# An antibody Fv against an FkbM family methyltransferase

One helical glutamine stands out at this site, touched by every VL binding loop of the starting antibody. It belongs to the target, an FkbM family methyltransferase from Pseudomonadota, whose sequence here may be a single domain. Every structure and binding outcome below is computed, not measured.

Target sequence: MWLTEALAATLRPGMVFADVGANLGYFTLLAADLVGSQGRVHAFEPNPPIAGRLRRSVQVNGFAERVSLHECGLSDV

Starting Fv: VH: DVQLKQSGSSLVQPSQSLSVTCTVSGFSLSFQLVHWVRQSPGKGLEWLGVIYLLGSTDYNAAFISRLSITKDNSKSQVFFKMNSLQARDTAIYYCARADYDIESETPRVYWGQGTSVTVSS VL: DIQVTQTPSSLSASLGGKVTITCKTSQDIDKSVAWYQHKPGKGPRLLIHYASTLAPGIPSRFSGSGSGRDYSFSISNLEPEDIATYYCLQNYGRSTFGGGTKLEIK

Predicted complex (target, then binder):
């Protein structure tokens, strides 16, 4: 709960946010809502089955345009 | 049980406003988006807009100047208002919840019963 | 907003036959397309999401395919219950429905 409030206090429309280790995408979706249609979220999830499910969730929730999903961790860069 | 129950007016005079309330049960508006869609004889299904978890909105560009979607999470209600209605706005208006259960990989869409709106000339 | 062109606007086909409906988009939507069935007096019914994945409880005679800007939807072994209007929906950005295809069975 406090992480949700911290994101809401920090993220503003138009910002770019990175969600490292996005997993099932709770924070990915929350951040996508907060940054709005002019913002962007980069989600990093190295596990292919989890990344695939996250991609579907992002698309169904209407955030496909603002979320870039990367099937890697930061150590891969 | 997920349900979306709609209310609001069914006959509107030209240039007046439409107000529809969508009352939801079986889920929390704090965790689910609500979309608005209409079905008209001339254009079929049209997506109108969405209200997100924290109350931000996106609207169809053709409607953005006269459309307002708001909500009250504690009352489980979403409020749809559209101004300056004309005959072409005669349609059935729906609220809808789209969801994707990541664990079961299952998409679901739940629709309100629809609100039939006629704009008299 | 992303433009969606759905063709044809109407179809007539025989029982047991097959029909195909197409949607073209103004930009690549990375398979962010769904197909809906709509009958009067009811809310639209989700048939296919992510271009090709059947929704729960939808018979395998419904199918979808495509990528990029070009998407197709087919119904095989047509049944009387398939009389309806069919829509594609892109939800890559702000959602857009196609213009619809009214299916009649002769």
């Amino acid at each position: 709960m406090w992480l949700t409030e911290a994101l809401a206090a920090t993220l503003r429309p138009g910002m770019v946010f990175a969600d490292v280790g996005a997993n099932l995408g709770y924070f990915t979706l929350l951040a996508a809502d907060l940054v709005g249609s002019q913002g962007r979220v980069h989600a990093f999830e190295p596990n292919p089955p989890i990344a695939g499910r996250l991609r579907r969730s992002v698309q169904v929730n209407g955030f496909a345009e603002r979320v870039s999903l990367h099937e890697c961790g930061l150590s891969d860069v | 049980d997920v349900q979306l129950k709609q209310s609001g007016s069914s006959l509107v005079q030209p240039s007046q406003s439409l107000s529809v309330t969508c009352t939801v049960s079986g889920f929390s508006l704090s965790f689910q988006l609500v979309h608005w869609v209409r079905q008209s004889p001339g254009k079929g299904l049209e997506w109108l807009g969405v209200i997100y978890l924290l109350g931000s909105t996106d609207y169809n560009a053709a409607f953005i100047s006269r459309l307002s979607i708001t909500k009250d999470n504690s009352k489980s209600q979403v409020f749809f208002k559209m101004n300056s209605l004309q005959a072409r706005d005669t349609a059935i208006y729906y609220c809808a919840r789209a969801d994707y259960d990541i664990e079961s990989e299952t998409p679901r869409v739940y629709w309100g019963q629809g609100t039939s709106v006629t704009v008299s000339s | 907003d992303i433009q969606v062109t759905q063709t044809p606007s109407s179809l007539s086909a025989s029982l047991g036959g097959k029909v195909t409906i197409t949607c073209k988009t103004s930009q690549d939507i990375d398979k962010s397309v769904a197909w809906y069935q709509h009958k009067p007096g009811k809310g639209p019914r989700l048939l296919i999401h992510y271009a090709s994945t059947l929704a729960p409880g939808i018979p395998s005679r419904f199918s979808g395919s495509g990528s990029g800007r070009d998407y197709s939807f087919s119904i095989s072994n047509l049944e009387p219950e398939d009389i309806a209007t069919y829509y594609c929906l892109q939800n890559y950005g702000r959602s857009t429905f196609g213009g619809g295809t009214k299916l009649e069975i002769k």

Numbering runs sequentially along each chain. Antibody residues are marked VH or VL, and unmarked residues are the target's. The parent is the best design so far.

## Step 1. VH 33 and 98

Replacing VH leucine 33 with serine and VH alanine 98 with arginine improves predicted binding, and both carry forward. VH Leu33 rests against Asn61 and VH Ala98 grazes Val60, but neither successor makes a lasting target contact. VL Asn91 also loses its hydrogen bond to the Gln59 backbone. The contacts do not explain the gain, and neither replacement can be credited alone.

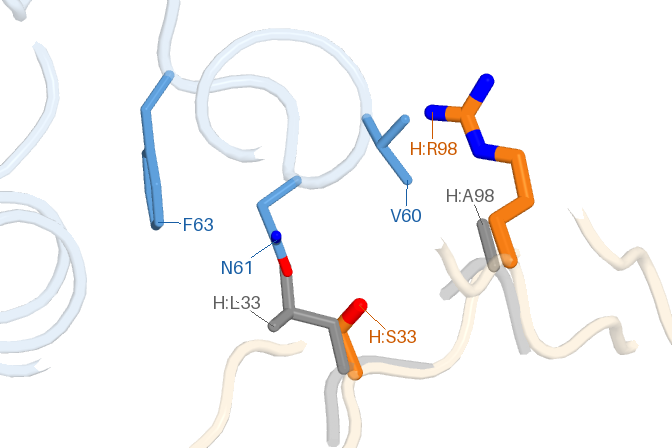
VH leucine 33 to serine and VH alanine 98 to arginine near Val60, Asn61 and Phe63, with old side chains gray, new ones orange and target residues blue. Throughout, dashed lines are the polar contacts of just the one model drawn; the text goes by what most predictions agree on, which may be fewer bonds.

## Step 2. VH 102 and VL 32

VH isoleucine 102 to threonine, with VL serine 32 to leucine, greatly reduces predicted binding. In the parent, which stays, these positions touch Leu24 and Gln59 respectively. The variant cannot be placed reliably on the target, so the cause remains open.

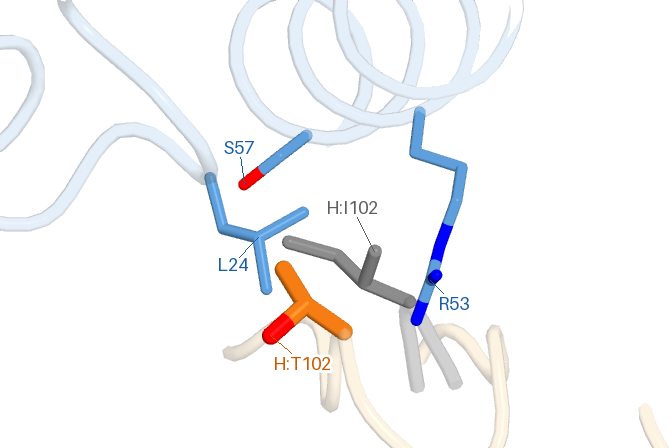
VH isoleucine 102 to threonine, with Leu24, Arg53 and Ser57.

## Step 3. VH 100

VH tyrosine 100 to tryptophan gives a better predicted binder, which becomes the parent. Like tyrosine, tryptophan lies against Ser57 and Val60, but it also reaches Asn61 and hydrogen-bonds to Ser57. The larger indole probably covers this helix more fully while offering a suitable donor.

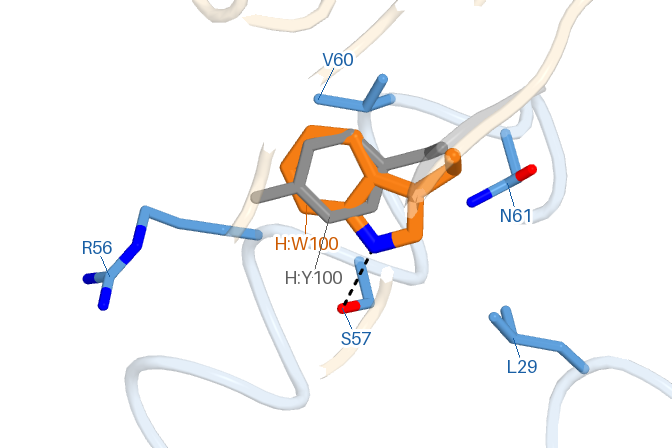
VH tyrosine 100 to tryptophan near Ser57, Val60 and Asn61, with the old binder overlaid on the new pose.

## Step 4. VL 30

VL aspartate 30 to serine leaves predicted binding essentially unchanged and is not kept. Aspartate nestles against Gln59 and hydrogen-bonds to it, whereas serine hardly reaches it, suggesting that this contact contributes little.

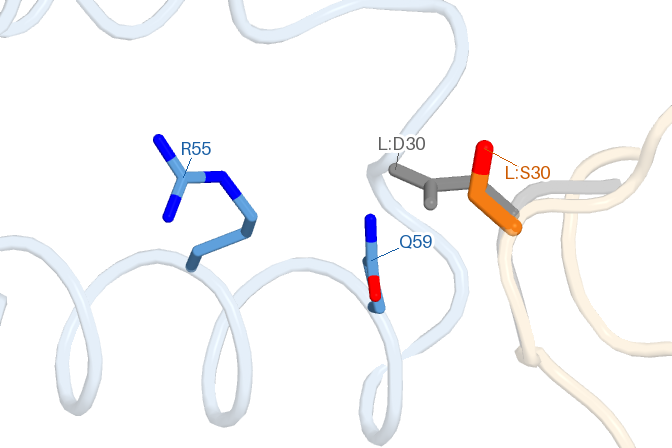
VL aspartate 30 to serine, beside Arg55 and Gln59.

## Step 5. VH 31

With VH phenylalanine 31 to leucine, predicted binding is about the same, and the parent stays. The ring leans on Thr4, which leucine only brushes, so this packing appears dispensable.

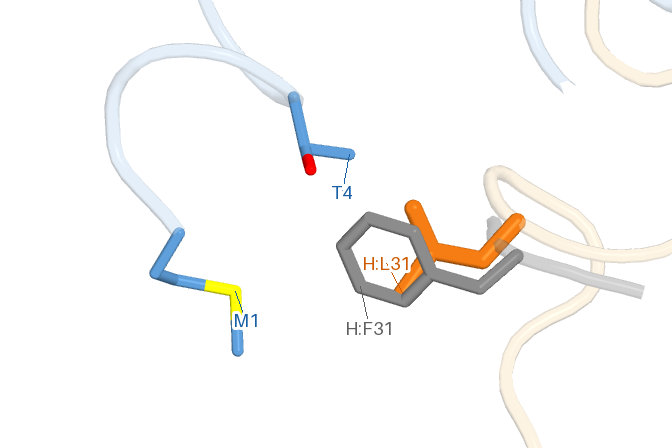
VH phenylalanine 31 to leucine, near Met1 and Thr4.

## Step 6. VH 105

VH glutamate 105 to aspartate makes a far poorer predicted binder and is dropped. Either acid touches Arg53 and forms a salt bridge with Arg56, but the pose shifts: VH Tyr52 loses its hydrogen bond to Arg66 and VH Leu53 its packing against Asp33, while other contacts form. The shorter acid may hold its partners only by displacing the rest of the interface.

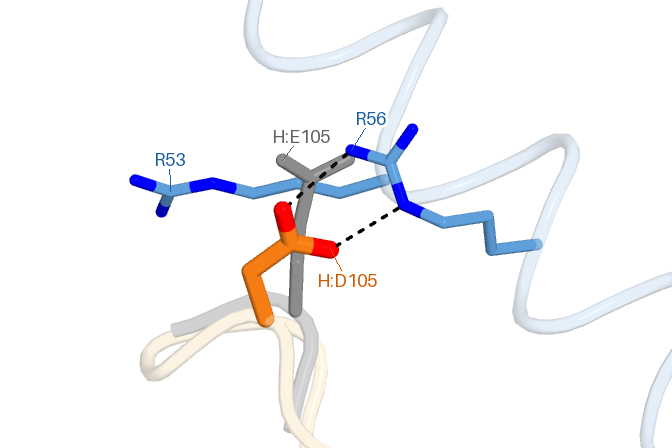
VH glutamate 105 to aspartate near Arg53 and Arg56, with the old binder overlaid on the new pose.

## Step 7. VH 100 and VL 91

Combining VH tryptophan 100 to tyrosine with VL asparagine 91 to phenylalanine sharply reduces predicted binding, so neither is kept. Tyrosine gives up the Ser57 hydrogen bond and the Asn61 contact. Phenylalanine sits against Gln59 and Val60 but cannot reproduce asparagine's hydrogen bond to the Val60 backbone. Step 3 suggests that losing tryptophan accounts for at least part of the decline.

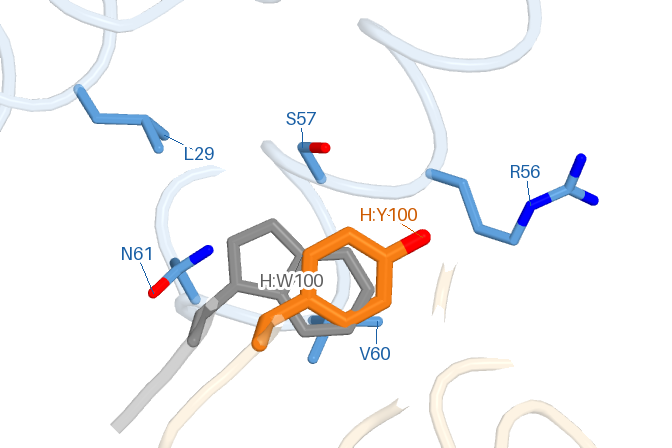
VH tryptophan 100 to tyrosine, with Ser57, Val60 and Asn61.

## Step 8. VH 33

VH serine 33 to asparagine reduces predicted binding and is set aside. Serine scarcely meets Asp33, while asparagine hydrogen-bonds to it, so the contacts alone do not explain the loss. The bond may not repay the cost of stripping water from both groups.

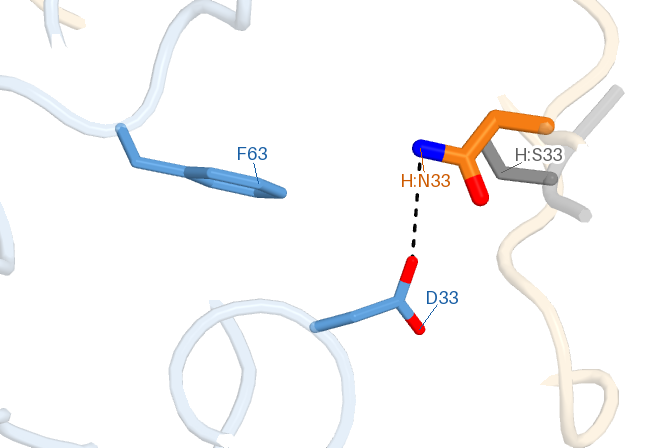
VH serine 33 to asparagine, beside Asp33 and Phe63.

## Step 9. VH 33

VH serine 33 to arginine greatly improves predicted binding and gives the new parent. Where serine only grazes Asp33, arginine forms a salt bridge with it, lies along Asp33 and Phe63, and hydrogen-bonds to both the side chain and backbone of Asn61. Its reach and positive charge, which serine and asparagine lack, probably outweigh the lost backbone hydrogen bond from VH Leu53 to Asp33.

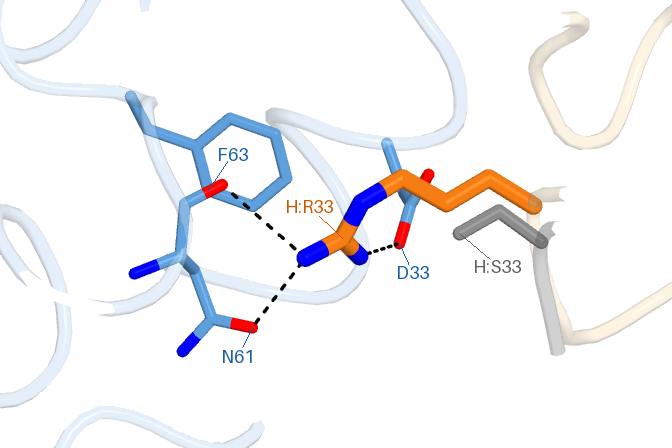
VH serine 33 to arginine, among Asp33, Asn61 and Phe63.

## Step 10. VL 92

VL tyrosine 92 to leucine yields a comparable predicted binder, and the parent stands. Leucine preserves the packing against Ala64 and Glu65 and adds a backbone-to-backbone hydrogen bond with Ala64. An aromatic ring seems unnecessary here.

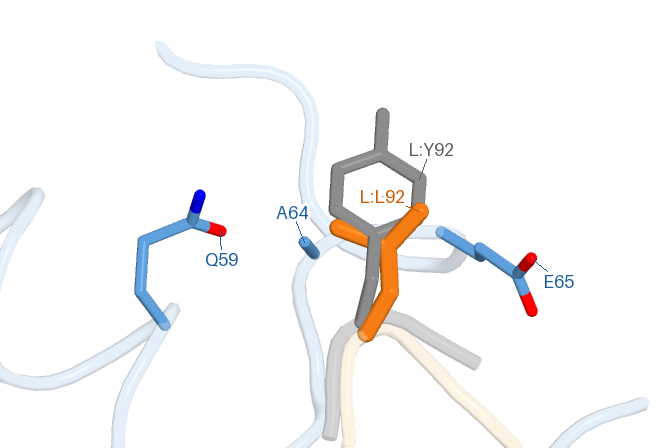
VL tyrosine 92 to leucine, with Gln59, Ala64 and Glu65.

## Step 11. VL 50

After VL tyrosine 50 to glutamate, predicted binding is reduced, so tyrosine stays. The ring spans Arg56, Gln59 and Val60, whereas glutamate retains only Val60 and forms no salt bridge with Arg56. New salt bridges elsewhere do not compensate, suggesting that broad coverage matters more here than charge.

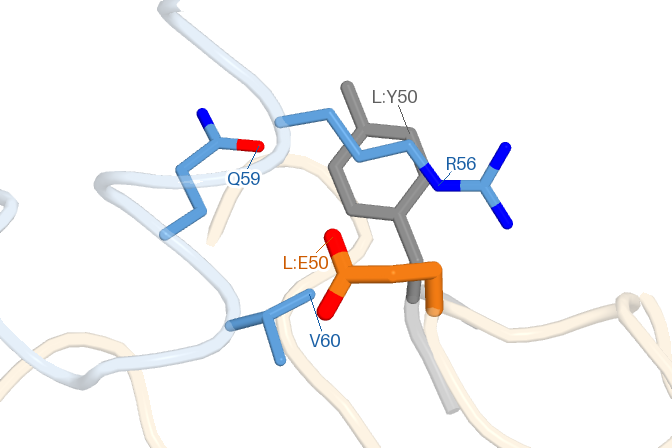
VL tyrosine 50 to glutamate, near Arg56, Gln59 and Val60.

## Step 12. VH 56

VH serine 56 to arginine produces a much poorer predicted binder and is discarded. Both residues touch Pro13, but among other rearrangements VH Tyr52 leaves Gly36 and VL Tyr50 leaves Gln59. The local contact offers no explanation, though a bulky cation may be unwelcome near Arg12 and Arg66.

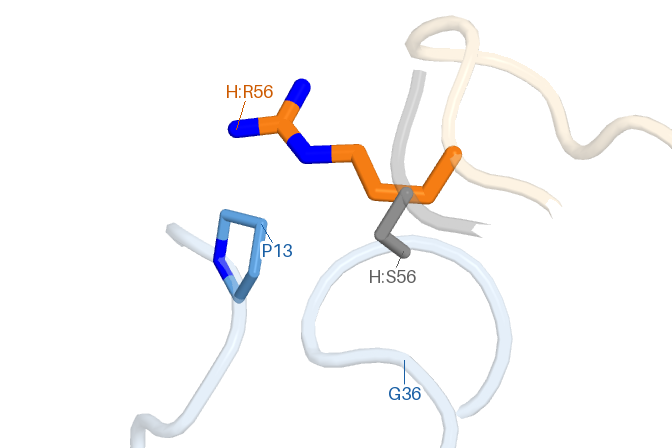
VH serine 56 to arginine, beside Pro13 and Gly36.

## Step 13. VL 32 and 92

VL serine 32 to glutamine and VL tyrosine 92 to asparagine together leave predicted binding about level, and neither is adopted. VL Gln32 trades a hydrogen bond to Gln59 for packing, while VL Asn92 trades packing against Ala64 and Glu65 for a hydrogen bond to Glu65. Both positions may be tolerant, or the effects may cancel.

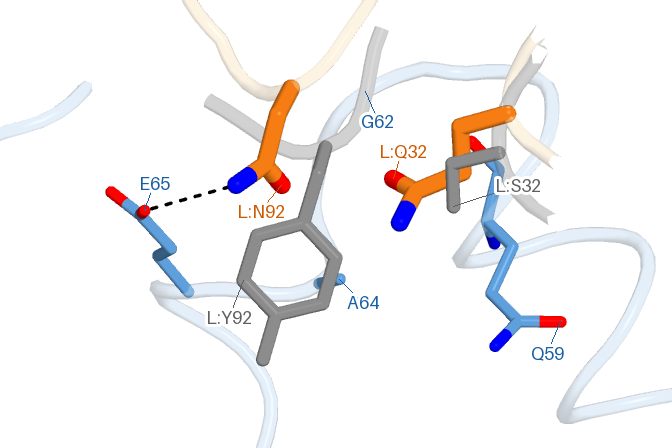
VL serine 32 to glutamine and VL tyrosine 92 to asparagine, with Gln59, Gly62, Ala64 and Glu65.

## Step 14. VH 105

With VH glutamate 105 to tyrosine, predicted binding is reduced and the parent is retained. Tyrosine lies against Arg53 and Arg56 and hydrogen-bonds to the Arg53 backbone, but sacrifices the Arg56 salt bridge. Alongside step 6, this suggests that glutamate's charge and length both matter.

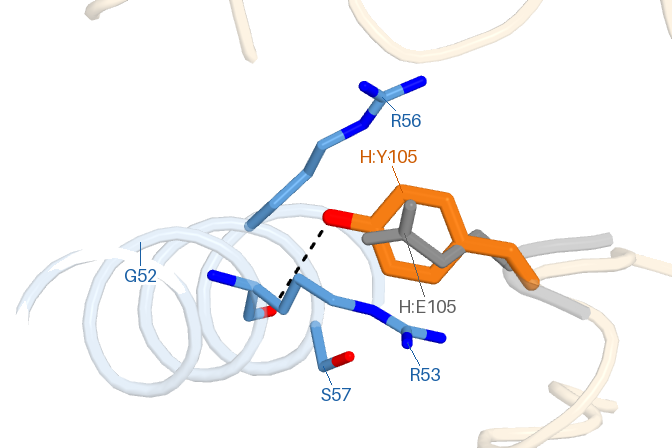
VH glutamate 105 to tyrosine, near Arg53 and Arg56.

## Step 15. VH 100 and VL 92

VH tryptophan 100 to leucine plus VL tyrosine 92 to methionine gives a far poorer predicted binder, and both are dropped. Leucine touches Leu29 but abandons Ser57, Val60 and Asn61. Methionine loses Glu65 while holding Ala64 and gaining a backbone hydrogen bond there. Given the tolerance at VL 92, tryptophan's removal is the likelier cause, although it is not isolated.

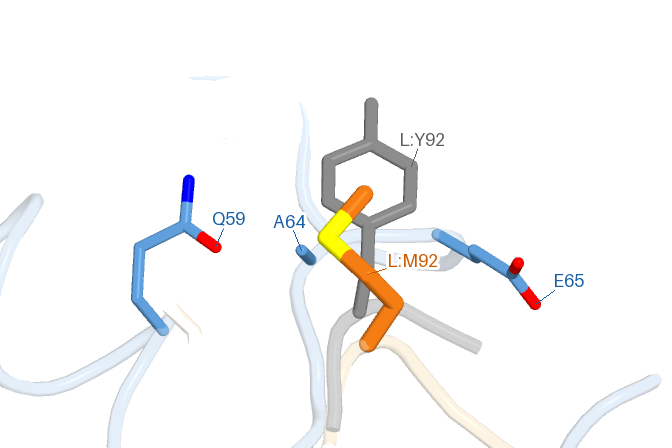
VL tyrosine 92 to methionine, with Gln59, Ala64 and Glu65.

## Step 16. VH 52 and VL 91

Pairing VH tyrosine 52 to aspartate with VL asparagine 91 to leucine reduces predicted binding, leaving the parent in place. Aspartate exchanges tyrosine's contacts with Gly36 and Arg66 for an Arg66 salt bridge, but sits close to the like-charged Asp33. Leucine touches Val60 without asparagine's hydrogen bond to its backbone. Repulsion, the missing bond or both could be responsible.

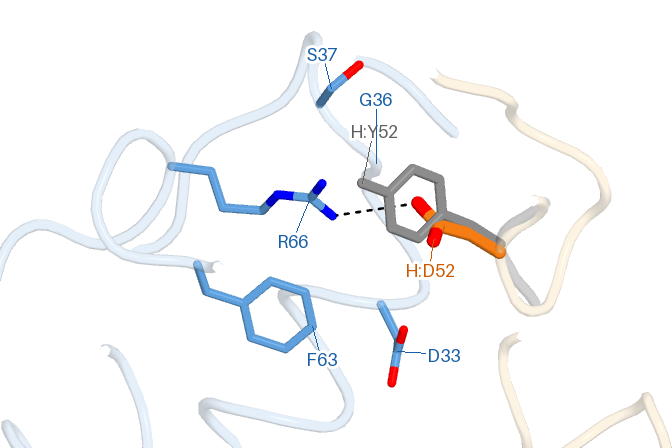
VH tyrosine 52 to aspartate, among Asp33, Gly36 and Arg66.

## Step 17. VH 102

VH isoleucine 102 to leucine leaves predicted binding effectively unchanged and is not carried forward. Leucine loses Leu29 but keeps Leu24, Tyr26 and the backbone hydrogen bond to Arg53. This hydrophobic patch appears to accept either branching pattern.

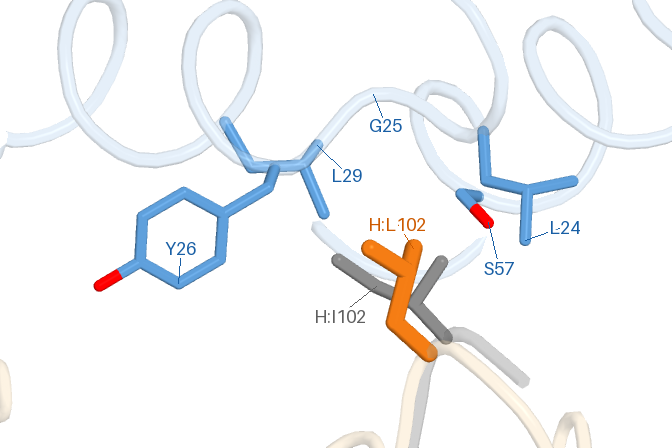
VH isoleucine 102 to leucine, near Leu24, Tyr26 and Leu29.

## What this target wants

The best design comes from step 9 and is a far better predicted binder than the start. Its net replacements, all in VH, are leucine 33 to arginine, alanine 98 to arginine and tyrosine 100 to tryptophan, and its interface is modelled with confidence.

Final Fv: VH: DVQLKQSGSSLVQPSQSLSVTCTVSGFSLSFQRVHWVRQSPGKGLEWLGVIYLLGSTDYNAAFISRLSITKDNSKSQVFFKMNSLQARDTAIYYCARRDWDIESETPRVYWGQGTSVTVSS VL: DIQVTQTPSSLSASLGGKVTITCKTSQDIDKSVAWYQHKPGKGPRLLIHYASTLAPGIPSRFSGSGSGRDYSFSISNLEPEDIATYYCLQNYGRSTFGGGTKLEIK

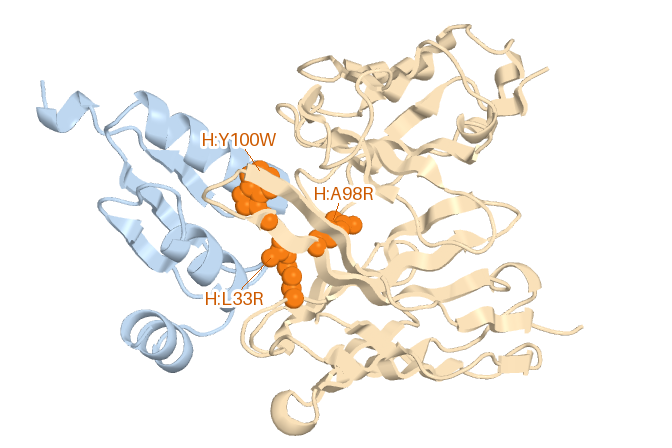
The final complex, with the target pale blue, the binder pale orange and side chains that differ from the start as orange spheres.

The predictions most clearly favor arginine at VH 33, joining Asp33, Asn61 and Phe63, and tryptophan at VH 100, covering Ser57, Val60 and Asn61. Around these they favor glutamate at VH 105 for Arg56, a broad ring at VL 50 and a small residue at VH 56. Either isoleucine or leucine at VH 102 suits the Leu24 patch.

Support for VH Tyr52 and the hydrogen-bonding VL Asn91 comes only from paired replacements, and VH Arg98 is never tested alone. VH 31, VL 30, VL 92 and possibly VL 32 offer room to vary.

The predictions disfavor asparagine at VH 33, a smaller side chain at VH 100, a shorter acid or tyrosine at VH 105, arginine at VH 56 and glutamate at VL 50. Across this site, they favor a complementary charge when the side chain also has the length and shape to fit its partner.